# A helical minibinder against a polyketide cyclase

## The starting helices and their site

The starting design was a 66-residue minibinder that laid two helices against a polyketide cyclase from Pseudomonadota. All structures and binding changes described here came from computation, not from measurement at the bench.

Target sequence: MERFALARVALTAQTLQSRLGIAVLADCCASIDRVLWHDGAEGEIYCLWGQFLVRRACLRGGVRFALPECPNALAWTLTETADGGAVMIHCTIARVDPEPEFVESIETFVEDWRIGLERCFG

Starting design: SFFARMIKMSKKSKKRLQALLKELKGSGASAEEIAETEADLRFASVMIEAQKHFKKKREAEEAENQ

Folding the sequences together gives this model.
Amino acid sequence: MERFALARVALTAQTLQSRLGIAVLADCCASIDRVLWHDGAEGEIYCLWGQFLVRRACLRGGVRFALPECPNALAWTLTETADGGAVMIHCTIARVDPEPEFVESIETFVEDWRIGLERCFG
Amino acid sequence: SFFARMIKMSKKSKKRLQALLKELKGSGASAEEIAETEADLRFASVMIEAQKHFKKKREAEEAENQ
């Protein structure tokens, strides 16, 4: 299952990779309440689904975050767009038929990222 | 409110998982299937508590902005 959104902010892959570290997750997404600790590539957050390890990696076009201990294998990417006028938010889980309330939580998470990126960088 | 509805739906899903777990244990299901259902039940419980936290946080932010 996956969801997409576009944040109307002009950010490059390099800016995403330099500015969107684990330390700023709670500032950029209302569904992330706080960052408990971080060391660049890993950290721990309290979010909409509870407390989880988070892993960060750079990828072509931006950054990827994943919750390796999540039974749904939740992950999201923030990537530049071809015209440079927006950031693509892409969230995935490794379940074919998730519960409806979990689907709604993913939609809330993606929307909170859209709003948060536009607030923080717009 | 959104979080109140999500909490209600999550509690229904938790009850469904509790009933399923009881059925699996009573029917002699595999240890792996039981363990997967137990993990899903723990996730649902933790998610409900997180949703309650976020509900309180959003309500406090709304009151502050009045």

Binder helix 1 followed an acidic target helix and the loop leading into it. Its F2 rested on target T108, M6 on target E104 and S105, and M9 on target P100 and E101, while F3 reached across to target L48. Binder S13 lay against target E99 and hydrogen-bonded to target E101. Binder R5 and R16 formed salt bridges with target E104 and E99, respectively.

Helix 2 covered a more aromatic surface. Its F43 sat among target W49, F52, P71 and F102, M47 met target W49, E101 and F102, and A50 lay against target Y46 and W49. Farther along, binder H53 touched target Y46 and hydrogen-bonded to target D33, and binder F54 covered target S31, D33, C47 and L48. Salt bridges joined binder D40, K57 and R58 to target R95, D33 and D112, respectively.

## Helix 1 and the target's acidic edge

Modeling suggested that, upon F2I/F3V, the binder lost affinity for the target. Binder I2 only grazed target E104 and T108, and V3 had no lasting contact to replace that of F3 with target L48. Elsewhere, binder F54 picked up target I32, and binder S13 stopped packing against target E99. The shorter, branched side chains probably lacked the reach of the rings, although this candidate did not separate the two substitutions. The starting design remained the current lead.

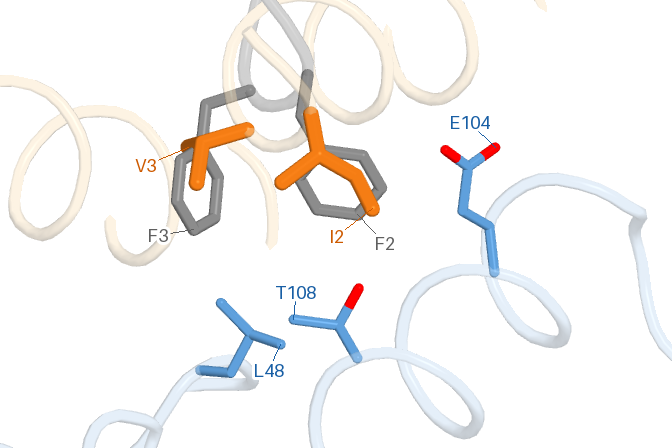
F2I/F3V beside target L48, E104 and T108, with old side chains in gray, new ones in orange and target residues in blue. Dashes in these pictures mark polar contacts in a single prediction; the text follows the consensus of the predictions, so the two can differ.

Applied to this binder, M9R/F54Q was predicted to be highly detrimental to binding. The candidate could not be placed on the target with confidence, so its new contacts were unknown. Binder M9 had covered target P100 and E101, and F54 the patch around target C47 and L48. Trading nonpolar packing for polar side chains on both helices plausibly removed too much support, but neither substitution could be blamed alone. Both were dropped.

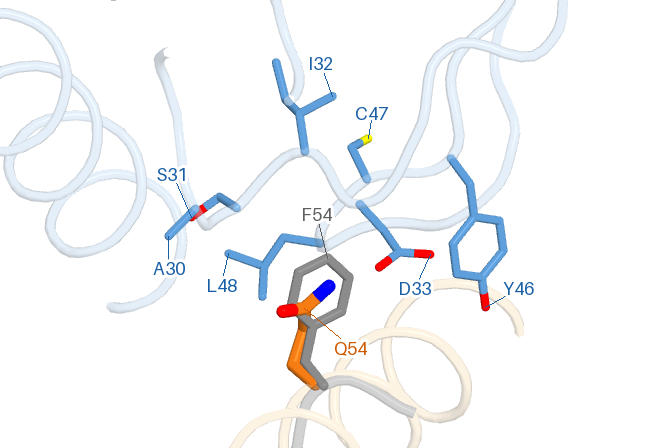
F54Q, with the variant laid onto the earlier design's pose, among target residues including S31, D33, C47 and L48.

The computed verdict for M6L was a neutral change. Binder M6 had lain against target E104 and S105, whereas L6 leaned on target E101. Leucine is nonpolar and close to methionine in size, and it apparently exchanged one modest contact surface for another. With no clear gain, methionine stayed.

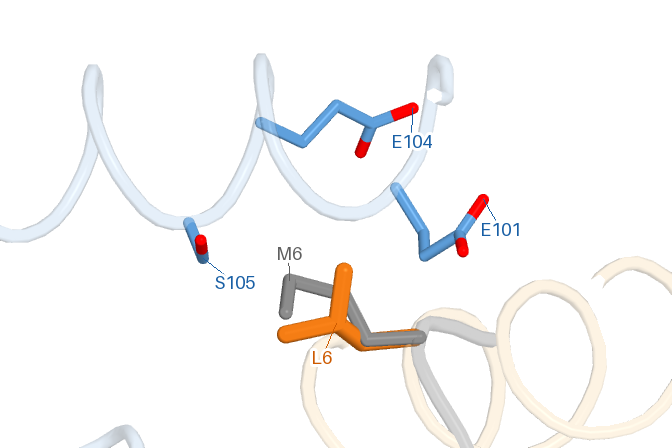
M6L beside target E101, E104 and S105.

The F2L/M6L change hurt predicted binding badly. Both leucines still reached the target, with binder L2 against target E104, S105 and T108, and binder L6 against target E101 and S105. The losses lay farther away: binder M9 left target P100, binder S13 lost its packing with target E99, and the salt bridge from binder D40 to target R95 disappeared. Since M6L alone had been tolerated, F2L or the pairing may have shifted the binder to a local fit that cost it those distant contacts. The candidate was set aside.

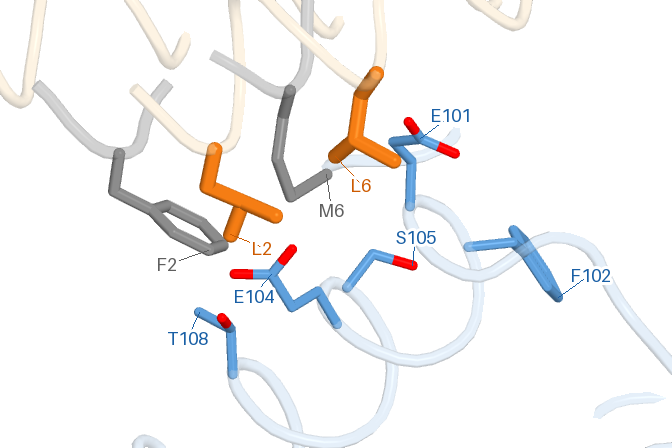
F2L/M6L with target E101, F102, E104, S105 and T108.

For the S13T variant, the predicted strength of binding grew. Binder T13 did what serine had done, resting against target E99 and hydrogen-bonding to target E101, so the contacts alone did not explain the gain. Threonine keeps the hydroxyl and adds a methyl group, which may have filled a little space or steadied the hydroxyl toward its partner. This candidate became the current lead.

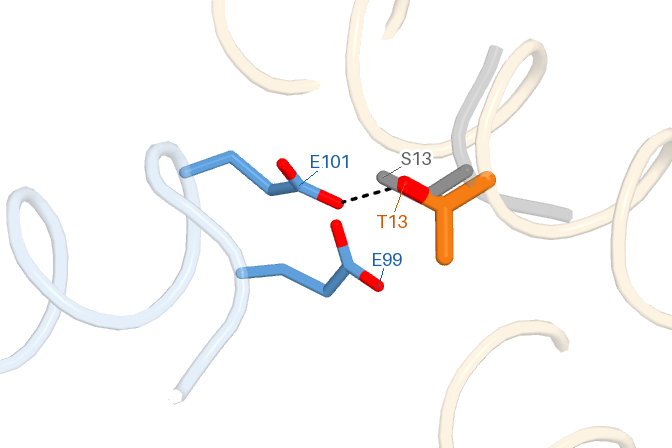
S13T beside target E99 and E101.

The modelled outcome of T13Y was a large loss of binding to the target. Where binder T13 had fitted against target E99 and E101, the tyrosine candidate gave no reliable arrangement of the complex. Tyrosine also has a hydroxyl, but carries it at the far end of a ring, probably too far out to reproduce the close hydrogen bond. T13 was kept.

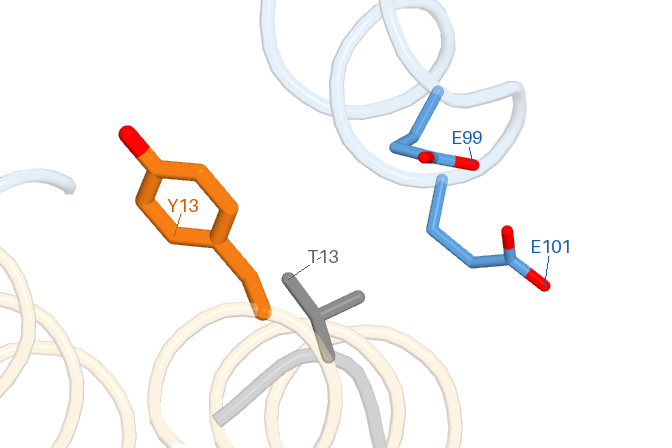
T13Y beside target E99 and E101.

## The middle of helix 2 and the start of helix 1

Modeling suggested that, upon S45I/V46S, the binder gained affinity for the target. Binder V46 had only brushed target W49 and G50, whereas S46 hydrogen-bonded to the backbone of target W49. Binder position 45 had no persistent target contact as either serine or isoleucine, and binder F54 lost a contact it had made with target Y46 in the current lead.

The new hydrogen bond was the likeliest explanation, since a small hydroxyl can satisfy a backbone group that valine cannot. A contribution from I45 within the binder could not be excluded. Both substitutions joined S13T in the current lead.

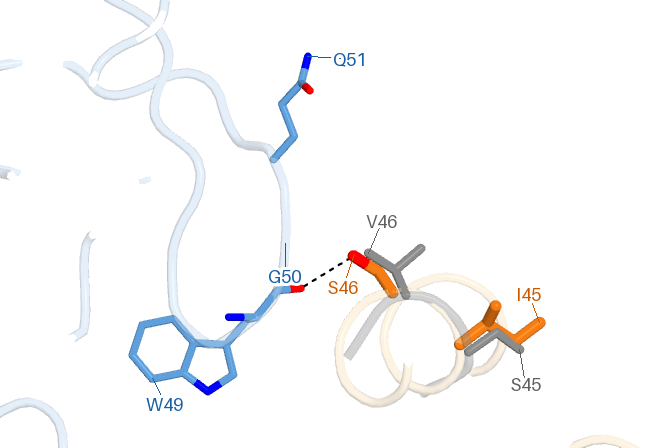
S45I/V46S near target W49, G50 and Q51.

Applied to this lead, F2I/M6L was predicted to be neutral for binding. Binder L6 kept the contacts that M6 now made with target E101, E104 and S105. Binder I2 merely skimmed target E104 and T108, giving up the firmer contact of F2 with T108, and binder K57 no longer packed against target D33. The ring at position 2 thus looked dispensable here, which pointed tentatively to F3V as the problem in F2I/F3V, although the backgrounds differed. Neither substitution was adopted.

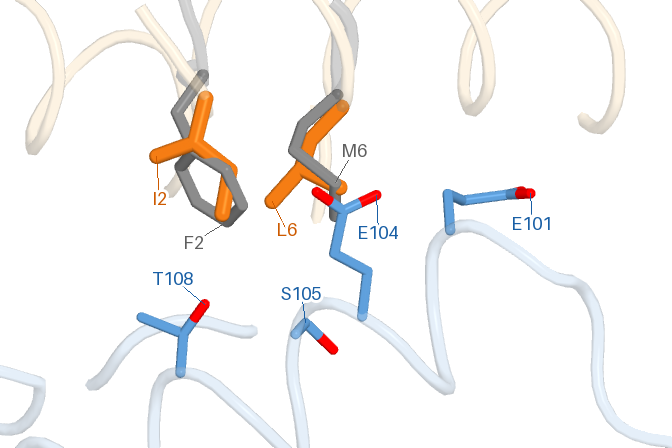
F2I/M6L with target E101, E104, S105 and T108.

In summary, Q51L was a major predicted setback. Binder Q51 had made only glancing contact with target L48, yet with leucine there the complex had no dependable placement. So light a contact did not explain the size of the loss. The polar amide may have helped maintain the binder's own structure or orientation, and Q51 was retained.

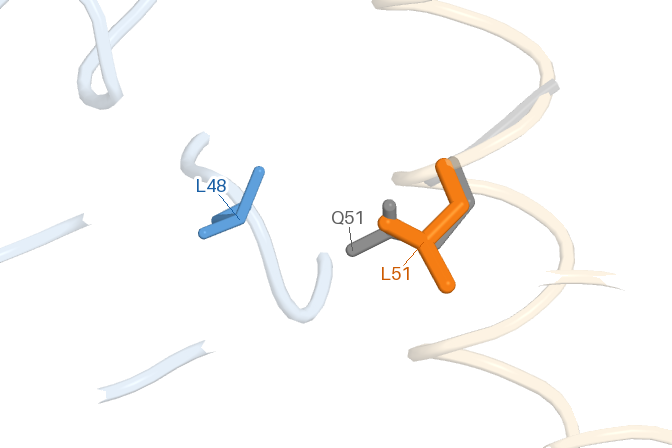
Binder Q51L near target L48, with the variant laid onto the earlier design's pose.

The M6L/Q51L change also severely hurt binding in the model. No trustworthy pose emerged, so the former contacts of binder M6 with target E101, E104 and S105, and of binder Q51 with target L48, could not be followed. M6L had been neutral alone and Q51L very damaging alone, making Q51L the probable cause. The current lead stood.

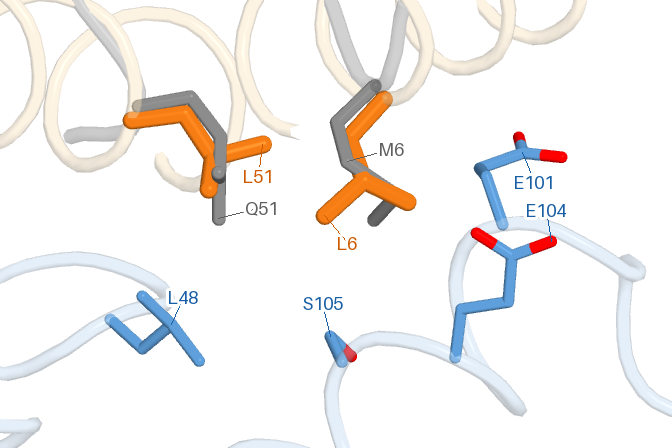
M6L/Q51L with target L48, E101, E104 and S105, the variant superimposed on the earlier design's pose.

For the Q51L/H53F variant, the computed strength of binding shrank sharply. Neither new side chain held a stable target contact, so the hydrogen bond from binder H53 to target D33 was gone, along with its packing against target D33 and Y46. Binder F3, M6 and A50 also lost target L48, E101 and Y46, respectively. Losses on both helices suggested a broad displacement. Q51L could have accounted for the outcome, leaving the effect of H53F unresolved, and the pair was rejected.

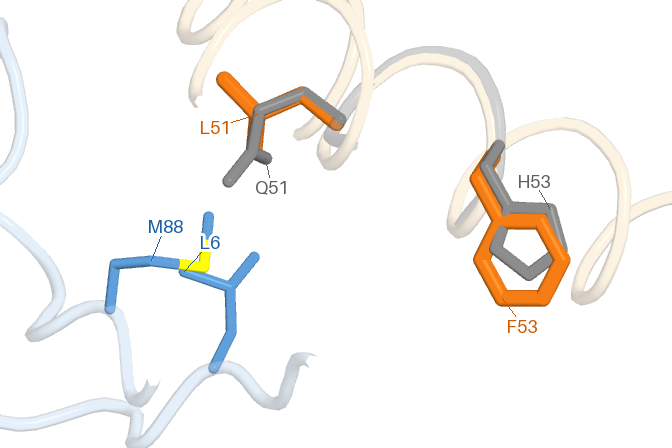
Q51L/H53F with target L6 and M88, the old binder laid onto the new pose.

The predicted outcome of F2H/E49V was no real change in binding. Binder H2 made only light contact with target E104 and T108, in place of the packing of F2 against T108. Binder position 49 stayed at the fringe of target Y46 as either glutamate or valine, and binder K57 lost its packing against target D33. Both substituted positions seemed peripheral enough to accept these changes in polarity. The current lead was unchanged.

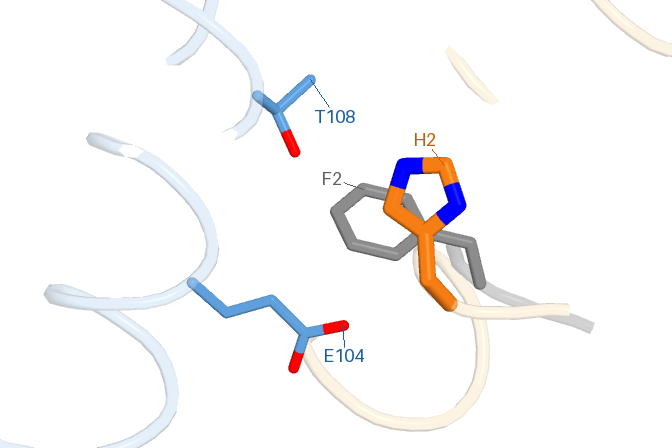
F2H beside target E104 and T108.

Modeling suggested that, upon S46H/A50H, the binder lost much of its affinity for the target. The candidate found no convincing position on the surface. In the current lead, binder S46 bonded to the backbone of target W49, and binder A50 sat against target Y46 and W49. These small residues, a helical turn apart, probably let helix 2 approach closely, and histidine rings at either or both could have crowded it away. The small side chains stayed.

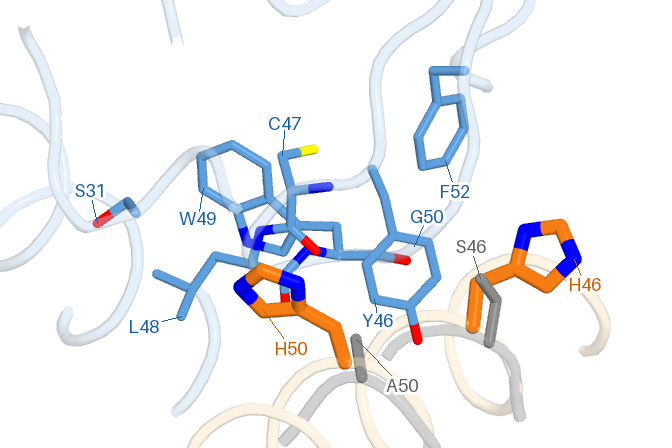
S46H/A50H, with the variant laid onto the earlier design's pose, near target residues including Y46, L48, W49 and G50.

Applied to the current lead, F2Y/R58L was predicted to be strongly detrimental. Its placement was too uncertain to assign contacts. Binder F2 had rested on target T108, while binder R58, despite its salt bridge in the starting design, no longer had a regular target partner. Those contacts offered little explanation, especially as isoleucine and histidine had been tolerated at position 2. The added hydroxyl, the lost charge or both might have mattered, and neither substitution was carried forward.

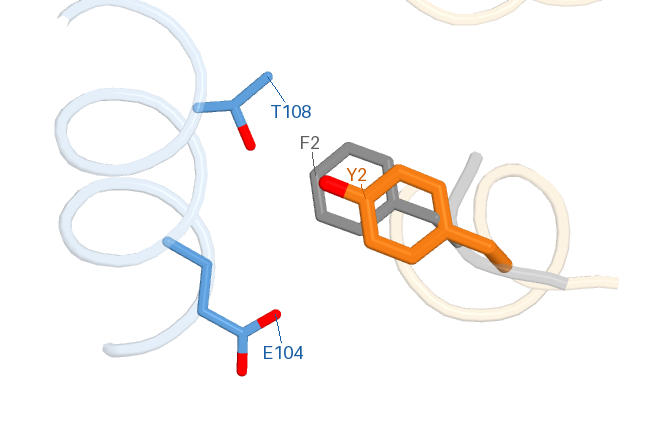
F2Y near target E104 and T108, with the variant superimposed on the earlier design's pose.

## The C-terminal parts of the helices

The computed verdict for S10Y/T13H was a large setback. Binder S10 had scarcely reached target E101, whereas Y10 hydrogen-bonded to the backbone of target L48. Binder H13 lay against target E101 and bonded to target E104, replacing threonine's packing with E99 and bond to E101. These new hydrogen bonds belonged to a different pose, which suggested that the larger side chains had pushed the binder into a less favorable arrangement. The candidate was discarded.

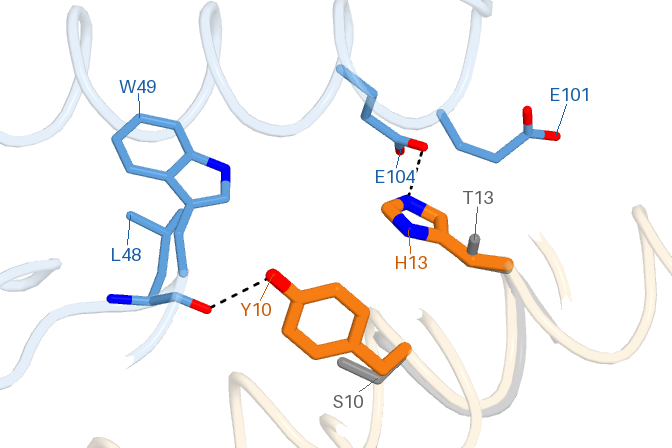
S10Y/T13H with target L48, W49, E101 and E104, the old binder laid onto the new pose.

The T13K change hurt predicted binding. Binder K13 still lay against target E99 but lacked the hydrogen bond to target E101. Elsewhere, binder F2 gained contact with target E104, and binder K57 lost its packing against target D33. A positive charge might seem well suited to these glutamates, but no salt bridge appeared at position 13. A short, well-placed hydroxyl apparently served better than a long, flexible amine, so T13 remained.

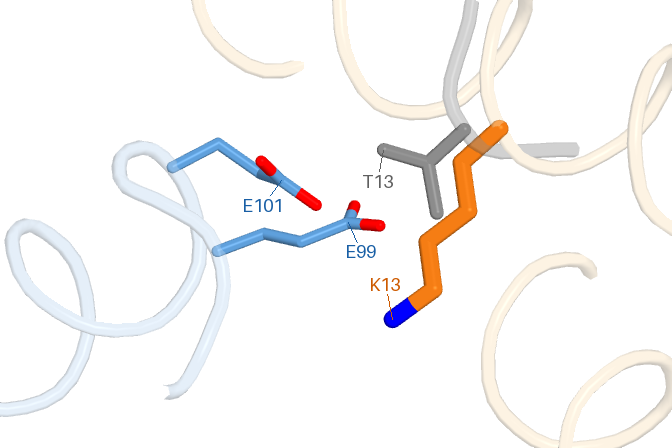
T13K beside target E99 and E101.

For the E64A variant, the expected strength of binding persisted. Binder position 64, near the C-terminus, did not engage the target as either glutamate or alanine, which fitted the neutral result. Binder K57 again lost its packing against target D33. That loss had accompanied other neutral candidates, so this packing probably contributed little. E64A was not adopted.

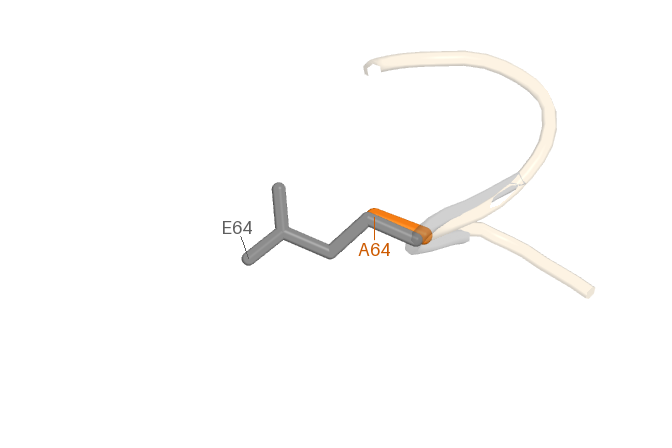
E64A, with no target residue close enough to be drawn.

The modelled outcome of H53F was no real change in binding. Binder F53 kept histidine's packing against target D33 and Y46 but could not form its hydrogen bond to D33. Binder F2, A50 and K57 also lost packing with target T108, Y46 and D33, respectively. A ring at position 53 therefore seemed sufficient without the hydrogen bond, further implicating Q51L in the result for Q51L/H53F. The current lead kept H53.

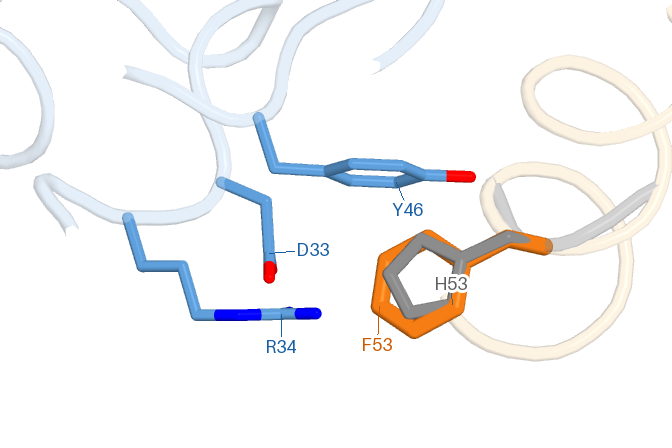
H53F beside target D33, R34 and Y46.

## The interface as a whole

The best design overall carried S13T/S45I/V46S. Its predicted binding was far better than that of the starting design, and its interface was modelled with confidence.

Final design: SFFARMIKMSKKTKKRLQALLKELKGSGASAEEIAETEADLRFAISMIEAQKHFKKKREAEEAENQ

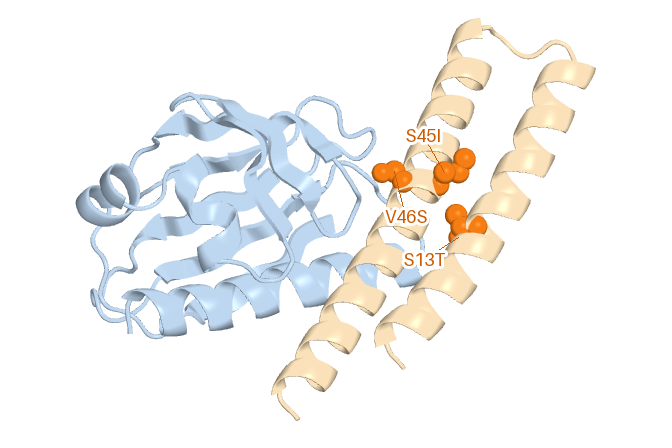
The whole final complex, with the target in pale blue, the binder in pale orange and the side chains that differ from the start as orange spheres.

Along the target's acidic edge, the predictions favored a small hydroxyl side chain at binder position 13, with threonine ahead of serine, bonding to target E101. Binder R5 and R16 supplied complementary charges, while F3, M6 and M9 provided nonpolar packing. Leucine could stand in at position 6. Position 2 accepted isoleucine or histidine in some pairings, but was never changed alone.

On the aromatic surface, the favored design placed binder F43, M47 and F54 against the target, although F43 and M47 were never varied and F54 changed only in a pair. Between them, the predictions favored small residues: serine at binder position 46 to reach the backbone of target W49, and alanine at position 50. Either histidine or phenylalanine served at binder position 53, while salt bridges from binder D40 and K57 to target R95 and D33 flanked the patch.

The predictions argued against long or bulky residues at binder position 13, and against leucine in place of binder Q51, however slight that glutamine's contact looked. They also disfavored enlarging binder positions 46 and 50 together, shrinking F2 and F3 together, making M9 and F54 both polar, and the pairs F2L/M6L and F2Y/R58L. Overall, they favored keeping the nonpolar core of the interface and placing small hydrogen-bonding side chains where the helices pass close to the target.